Side-chain replacements in a minibinder against a bacterial VapC toxin

The starting design was a 71-residue minibinder that rested its first and third helices on a largely helical surface of the bacterial toxin VapC.

Target sequence: MINNYILDTNICIYIINQSPQNVLKKFHELDYRQISISIITYGELFYGISKGHNFAKSKISLDKFTQNIRIIPIDSDVAKHYGDIRAKLSKQGNIIGNNDLWVAAHACSLGATLISNNLKEFERVPGLKTENWVG

Starting binder sequence: QSEFEEMRDHALRVAENHKARFAELGGDVQAFYSDIIEKAKNGTLENPYDRLMDLRRGQMKYDEELEKYRQ

In silico complex, binder last:
């Protein structure tokens, strides 16, 4: 069985910074076809380097990472998942950050497992598969 | 065994597997893998994390080239 993975922003940052080792080992053990990030995650990474003190250096590091990973755009199927998940969470009285909601919807649309070090936020999303590579 | 040595050994294993996978491409592709393998074996491979990223990018490119070659 071949699993597809989508990485959240924090996992990407760990890979860019080359720590912790468990994340790096898992990332490099998997075929490149199995791993992607949402365009939303790329936007968060770009925001991070844009607000930082050394854009030129940070851009080089970000580009080295994105040359090695597929960035998947959002389409109407992701938007349908977004609306459905938002409605379900609202009925439960659960609040999740808007970008996290889009990333969760993207993972569901792709049938992918979301990799995050903060599963507490994503455990509320019905039907979302999650894993924590940190530990 | 240090974290550096573990990553160097991993880079060696990946490079050897990829060298065999892309044997039909020959030329510069084989030289790319042979260089990493040689340096990993003789202890001169610098920054094995960056080399693993190079190997990943190479796999993406060479899988595409191999598909075209076989058509």

The binder's first helix ran past target Gln21, Lys25 and His28. Its third helix stretched from target Gln18 and Leu24, across Phe27, His28 and Asn68, to Asp31, Tyr32 and Arg33. All structures and changes in binding came from computation, not experiment. Each mutant was compared with the parent, meaning the best design up to that point, and its replacements were kept only if it ranked higher.

(1) L52M and R56P altered the third helix. Binder Leu52 had rested on target His28, while binder Arg56 had lain against target Phe27 and Tyr32 and hydrogen-bonded to the backbone of Phe27, Leu30 and Asn68. The mutant ranked worse and could not be placed reliably on the target. Proline cannot supply those bonds and tends to break helices, making it the likelier cause.

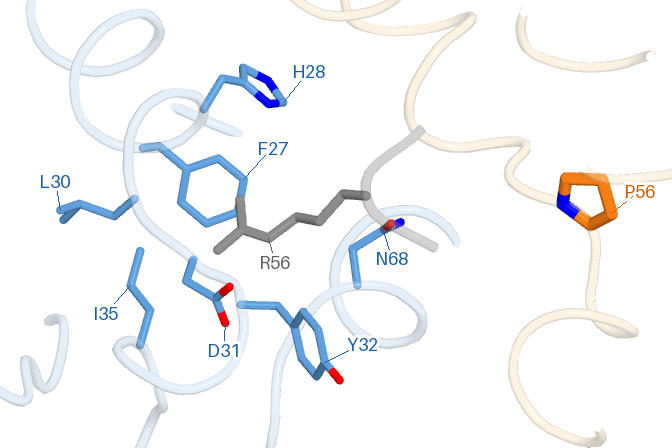
R56P overlaid on the parent's pose, with the old side chain gray, the new one orange, and target residues including Phe27, Tyr32 and Asn68 blue. In every panel, a dashed line is a polar contact in that particular model; the text counts only contacts that most of the models share.

(2) E3K changed a first-helix glutamate that touched target Gln21, and R56M changed the arginine bonded to the target backbone. The model judged this mutant less likely to bind, and its position was uncertain. Methionine suits a helix but donates no side-chain hydrogen bonds, which suggested that arginine's polar end mattered, although binder Lys3 may have contributed.

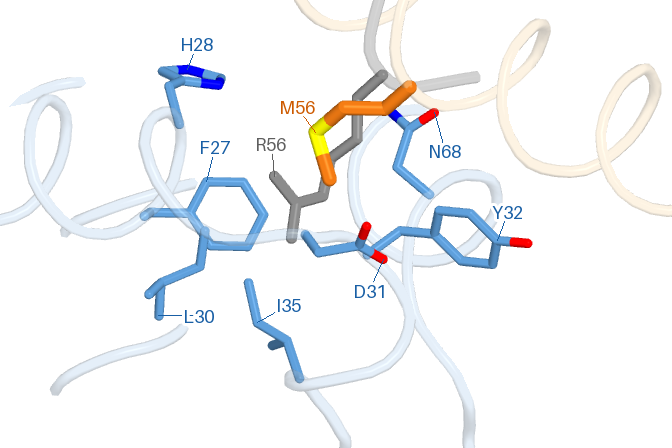
R56M beside target Phe27, Leu30, Tyr32 and Asn68.

(3) M7Q and L52R replaced the binder's methionine against target Lys25 and its leucine against target His28. The pair came out behind in the prediction, with no dependable bound arrangement. Both replacements made nonpolar contacts polar, which probably cost packing on one helix or both.

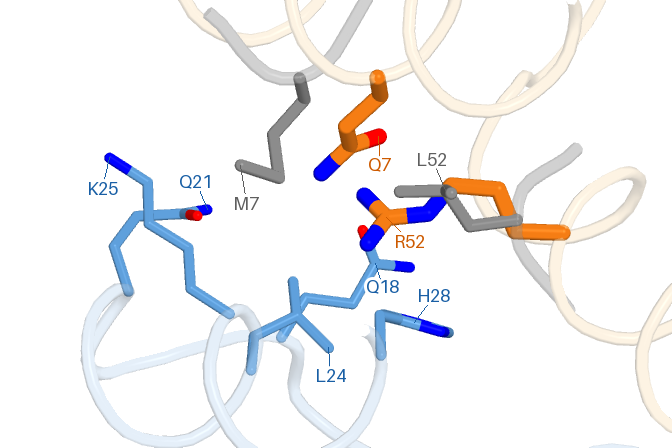
M7Q and L52R near target Leu24, Lys25 and His28.

(4) M53W and Q59S lay in the third helix. Binder Met53 had contacted target Phe27, His28 and Asn68, and binder Gln59 had hydrogen-bonded to target Asp31 and leaned on Tyr32. The mutant was predicted to bind more tightly and became the parent. Trp53 kept the methionine's partners and also reached target Ile15, whereas Ser59 only grazed Tyr32. Elsewhere, binder His10 engaged target Lys25 and binder Arg21 formed a salt bridge with target Asp31, while binder Arg56 lost its bond to target Leu30. The broad indole ring plausibly filled this partly hydrophobic patch better, though its effect was not separated from the serine's.

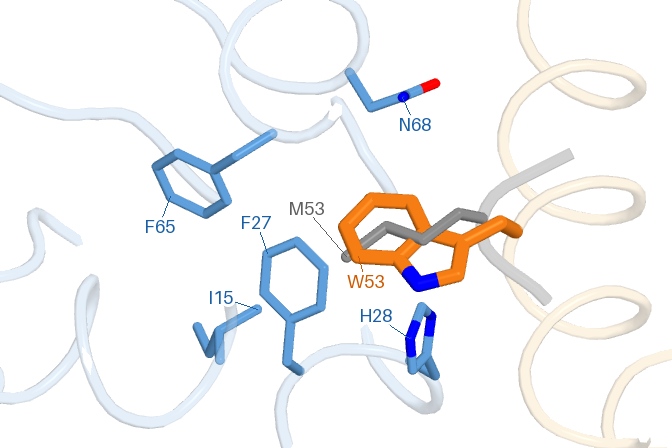
M53W among target Ile15, Phe27, His28, Phe65 and Asn68.

(5) M7R replaced the methionine lying on target Leu24 and Lys25, and R21M replaced the arginine that paired with target Asp31 close to the like-charged Arg33. This mutant ranked far worse, and no convincing complex emerged. A positive charge beside target Lys25, loss of the Asp31 salt bridge, or both could have been responsible.

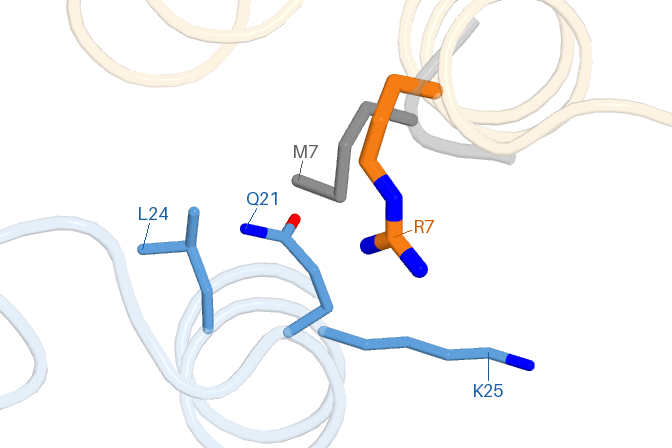
M7R beside target Gln21, Leu24 and Lys25.

(6) N17R and D63T changed one position on each contacting helix. Binder Asn17 had no consistent partner. Binder Asp63 had packed against and hydrogen-bonded to target Tyr32 and formed a salt bridge with Arg33, while sitting near the negative Asp31. The mutant came out ahead in the prediction, and both replacements were carried forward. Arg17 reached the backbone of target Glu29 with a hydrogen bond, Thr63 stayed against Tyr32, and binder Asp50 gained a salt bridge to target Lys64. The new bonds and relief of repulsion near Asp31 may together have outweighed the lost interactions.

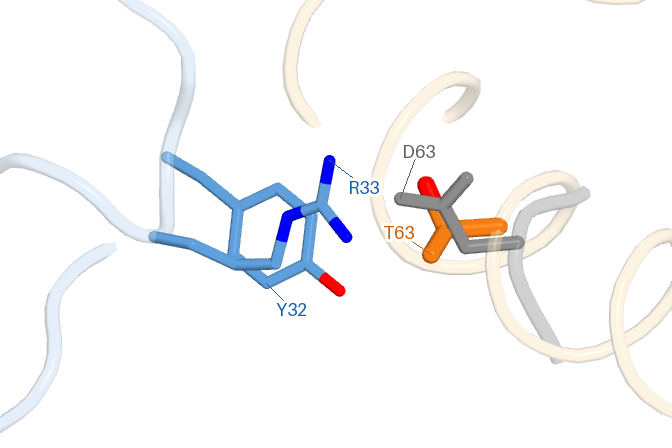
D63T beside target Tyr32 and Arg33.

(7) E3I and R21F replaced the glutamate against target Gln21 and the arginine paired with target Asp31. Binding was predicted to be much weaker. Binder Ile3 still touched Gln21, but binder Phe21 only brushed target Arg33. The missing salt bridge was the most apparent explanation, and it agreed with mutant 5.

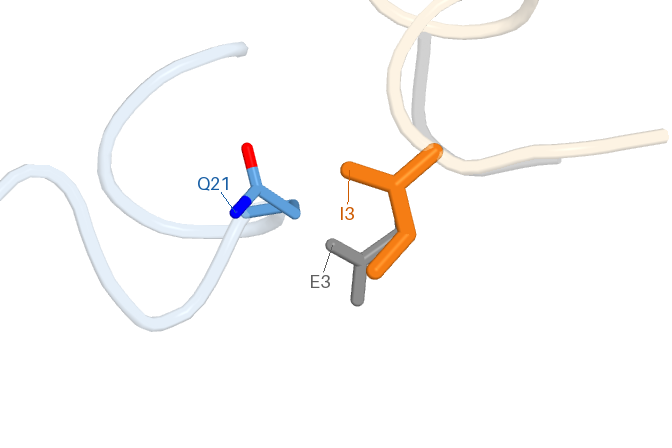
E3I next to target Gln21.

(8) H10E and R17Y both lay in the first helix. Binder His10 had touched target Lys25 and Glu29 and bonded to the Lys25 backbone, and binder Arg17 had bonded to the Glu29 backbone. By the model, the mutant was far less likely to bind, and its placement was unresolved. Adding a negative charge and removing a positive one probably made this helix a poor match for target Glu29.

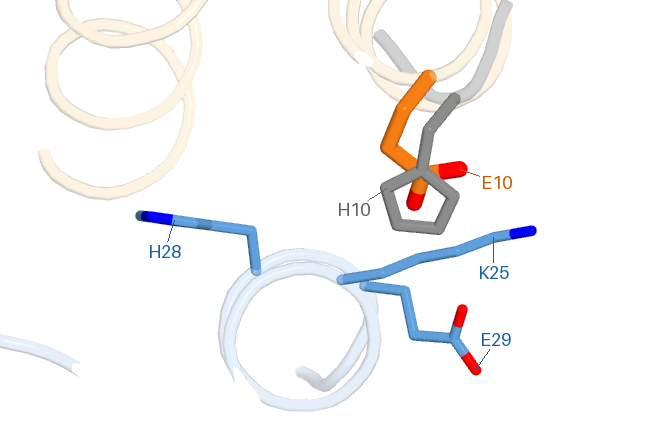
H10E near target Lys25, His28 and Glu29.

(9) F4E replaced a phenylalanine with no lasting target contact, and S59G replaced the serine that skimmed target Tyr32. The mutant ranked worse. Contacts at both positions were essentially unchanged, and binder Glu67 even gained a salt bridge to target Arg33, so the interface did not explain the result. Glycine may have loosened the third helix, or Phe4 may have supported the binder's own fold.

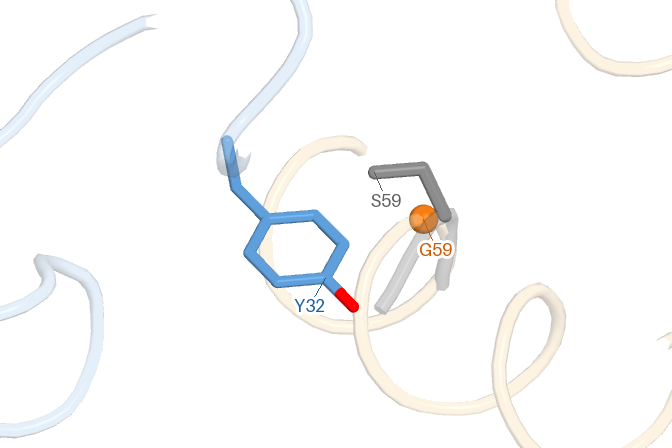
S59G next to target Tyr32.

(10) Y49N was combined with W53M. Binder Tyr49 had covered target Gln18 and Leu24 and hydrogen-bonded to Gln21. In this parent, binder Trp53 touched target Ile15, Phe27, His28, Lys64, Phe65 and Asn68. The mutant fell far behind in the prediction. Asn49 kept Gln18 and bonded to His28 but left Leu24, while Met53 no longer reached Ile15, Lys64 or Phe65. Binder His10 also shifted from target Lys25 to His28. Losing two aromatic rings probably removed more packing than the new contacts could replace.

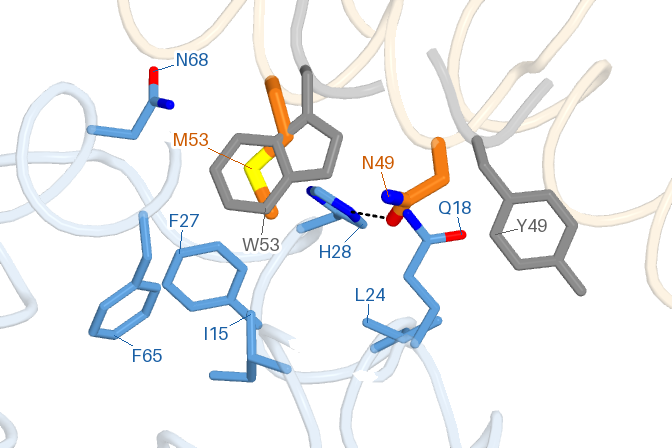
W53M and Y49N among target Ile15, Gln18, Leu24, Phe27 and His28.

(11) E3N changed the glutamate beside target Gln21, and W53Q changed the tryptophan lying against target Ile15, Phe27 and Phe65. The mutant was predicted to bind far more weakly and had no well-defined position on the target. A smaller, polar glutamine was presumably a poor partner for those nonpolar side chains.

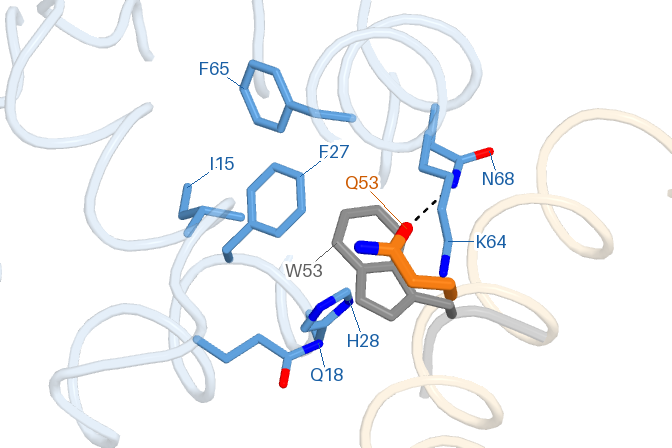
W53Q among target Ile15, Phe27, His28 and Phe65.

(12) V14A shortened a first-helix valine that lightly touched target His28, and W53Y put a different aromatic in the tryptophan's site. The mutant ranked far worse. Binder Tyr53 retained target His28, Lys64, Phe65 and Asn68 but missed Ile15 and Phe27. Binder Ala14 made no regular contact, and binder Arg17 lost its bond to target Glu29. The site seemed to favor the size and shape of an indole, though the first-helix changes could also have mattered.

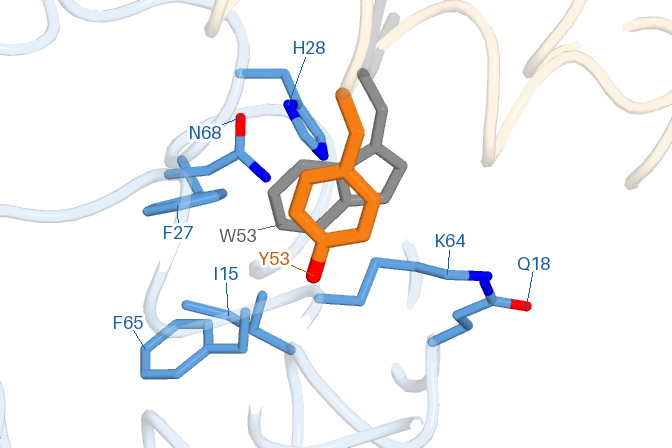
W53Y among target Ile15, Phe27, Lys64 and Phe65.

(13) E3L replaced the glutamate at target Gln21, and W53M exchanged the tryptophan on target Ile15 and Phe27 for the starting methionine. The model rated binding far less likely and gave no trustworthy placement. Binder Tyr49 was intact here, so the replacement shared with mutant 10, W53M, was the stronger suspect.

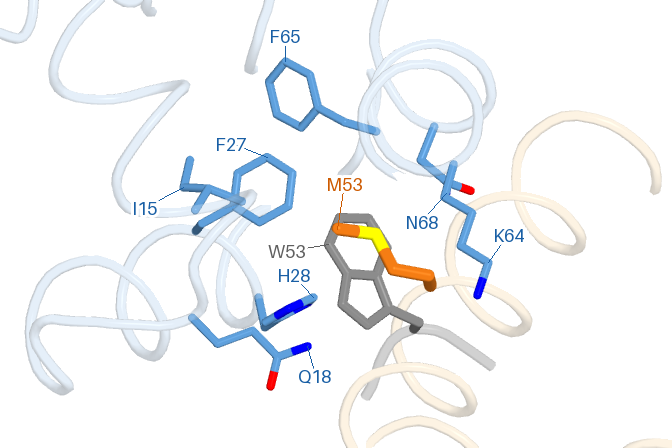
W53M among target Ile15, Phe27, His28 and Asn68.

(14) W53T and R56I replaced two binder residues that both touched target Phe27, with the arginine also contacting target Tyr32 and the Asn68 backbone. The mutant came out far behind in the prediction, without a clear binding mode. These short, beta-branched side chains probably could not reach as far across the site, and both are less suited to a helix.

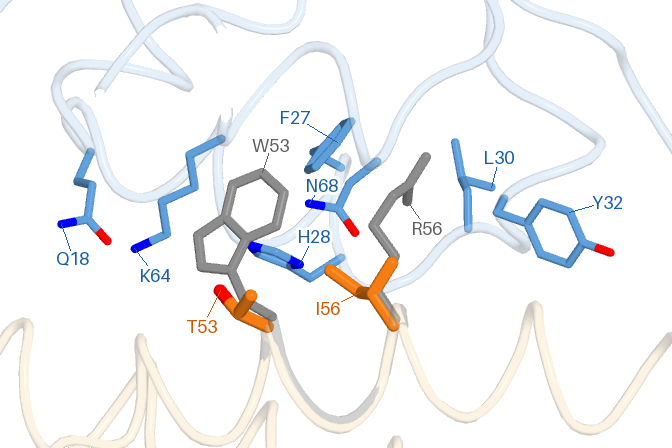
W53T and R56I overlaid on the parent's pose, near target Phe27, His28, Tyr32 and Asn68.

(15) W53Y and R56I changed the same two neighbors of target Phe27, this time with a ring at binder position 53. Predicted binding was much weaker, and the binder's orientation remained in doubt. Tyrosine had missed target Ile15 and Phe27 in mutant 12, and isoleucine's inability to make arginine's hydrogen bond likely added to that loss.

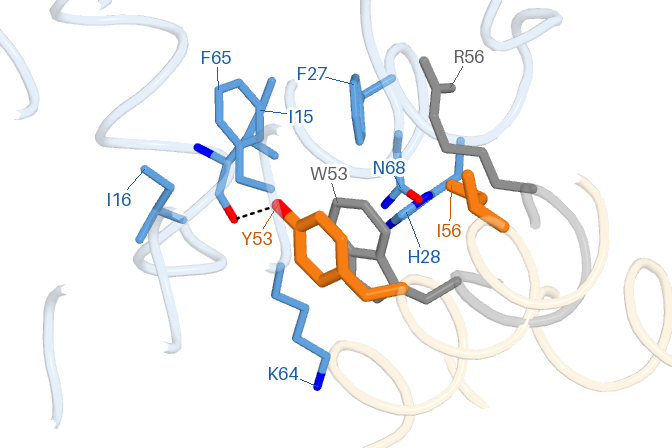
W53Y and R56I near target Ile15, Phe27, Phe65 and Asn68.

(16) H10L alone replaced the histidine that lay against target Lys25 and Glu29 and bonded to the Lys25 backbone. The mutant ranked better and became the parent. Binder Leu10 kept both neighbors without the hydrogen bond. Binder Arg13 and Arg17 gained salt bridges to target Glu29, and binder Glu6 bonded to target Gln21, while the links from binder Asp50 to target Lys64 and from binder Arg56 to the target Asn68 backbone disappeared. Leucine may have fitted the aliphatic stems of Lys25 and Glu29 better, letting the first helix settle where its charges could pair.

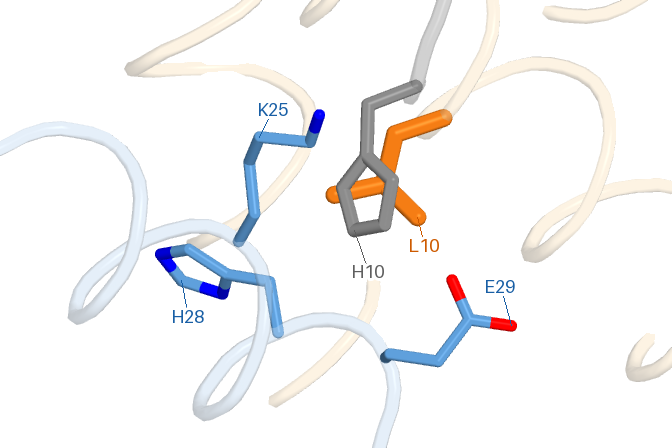
H10L near target Lys25, His28 and Glu29.

(17) L52S alone replaced the leucine resting on target His28. By the model, this mutant was far less likely to bind, and no reliable complex was obtained. Serine was probably too small and polar to cover the histidine ring. The single replacement pointed to a preference for leucine here, consistent with mutants 1 and 3.

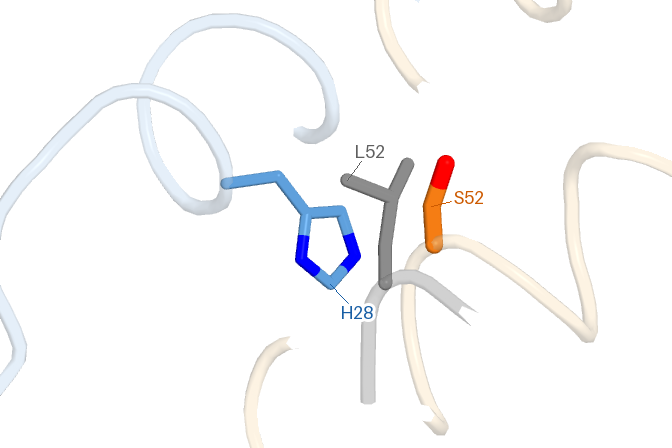
L52S next to target His28.

The best design overall was mutant 16, which carried H10L, N17R, M53W, Q59S and D63T. It ranked far better than the starting design, and its interface was predicted with confidence.

Final binder sequence: QSEFEEMRDLALRVAERHKARFAELGGDVQAFYSDIIEKAKNGTLENPYDRLWDLRRGSMKYTEELEKYRQ

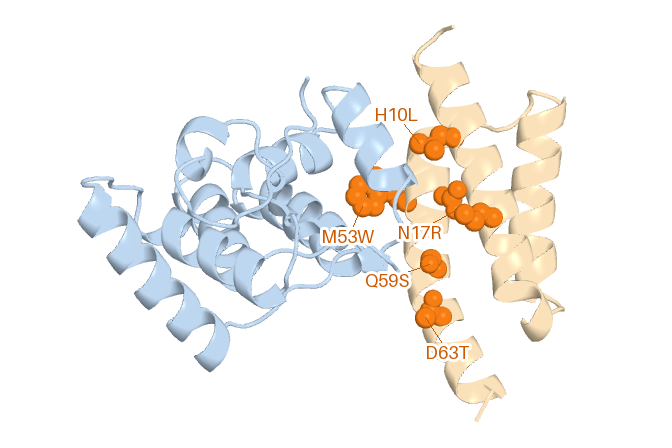
The final complex, with the target pale blue, the binder pale orange and the side chains that differ from the start shown as orange spheres.

The predictions favored bulky side chains along the binder's third helix: Trp53 against target Ile15, Phe27, His28 and Asn68, Leu52 on target His28, and Tyr49 over target Gln18 and Leu24. Beside them, binder Arg56 combined packing on target Phe27 and Tyr32 with hydrogen bonds to the target backbone, and binder Ser59, Met60 and Thr63 lined target Tyr32. On the first helix, they favored nonpolar Met7 and Leu10 around target Lys25, followed by positive charges, with binder Arg13 and Arg17 facing target Glu29 and binder Arg21 facing target Asp31.

They disfavored smaller residues at binder position 53, serine at 52, loss of arginine at 21 or 56, polar replacements at 7, an acid at 10, and proline or glycine within the third helix. Only the preferences for leucine over histidine at 10 and over serine at 52 rested on single replacements, and the others were inferred from paired changes and modelled contacts.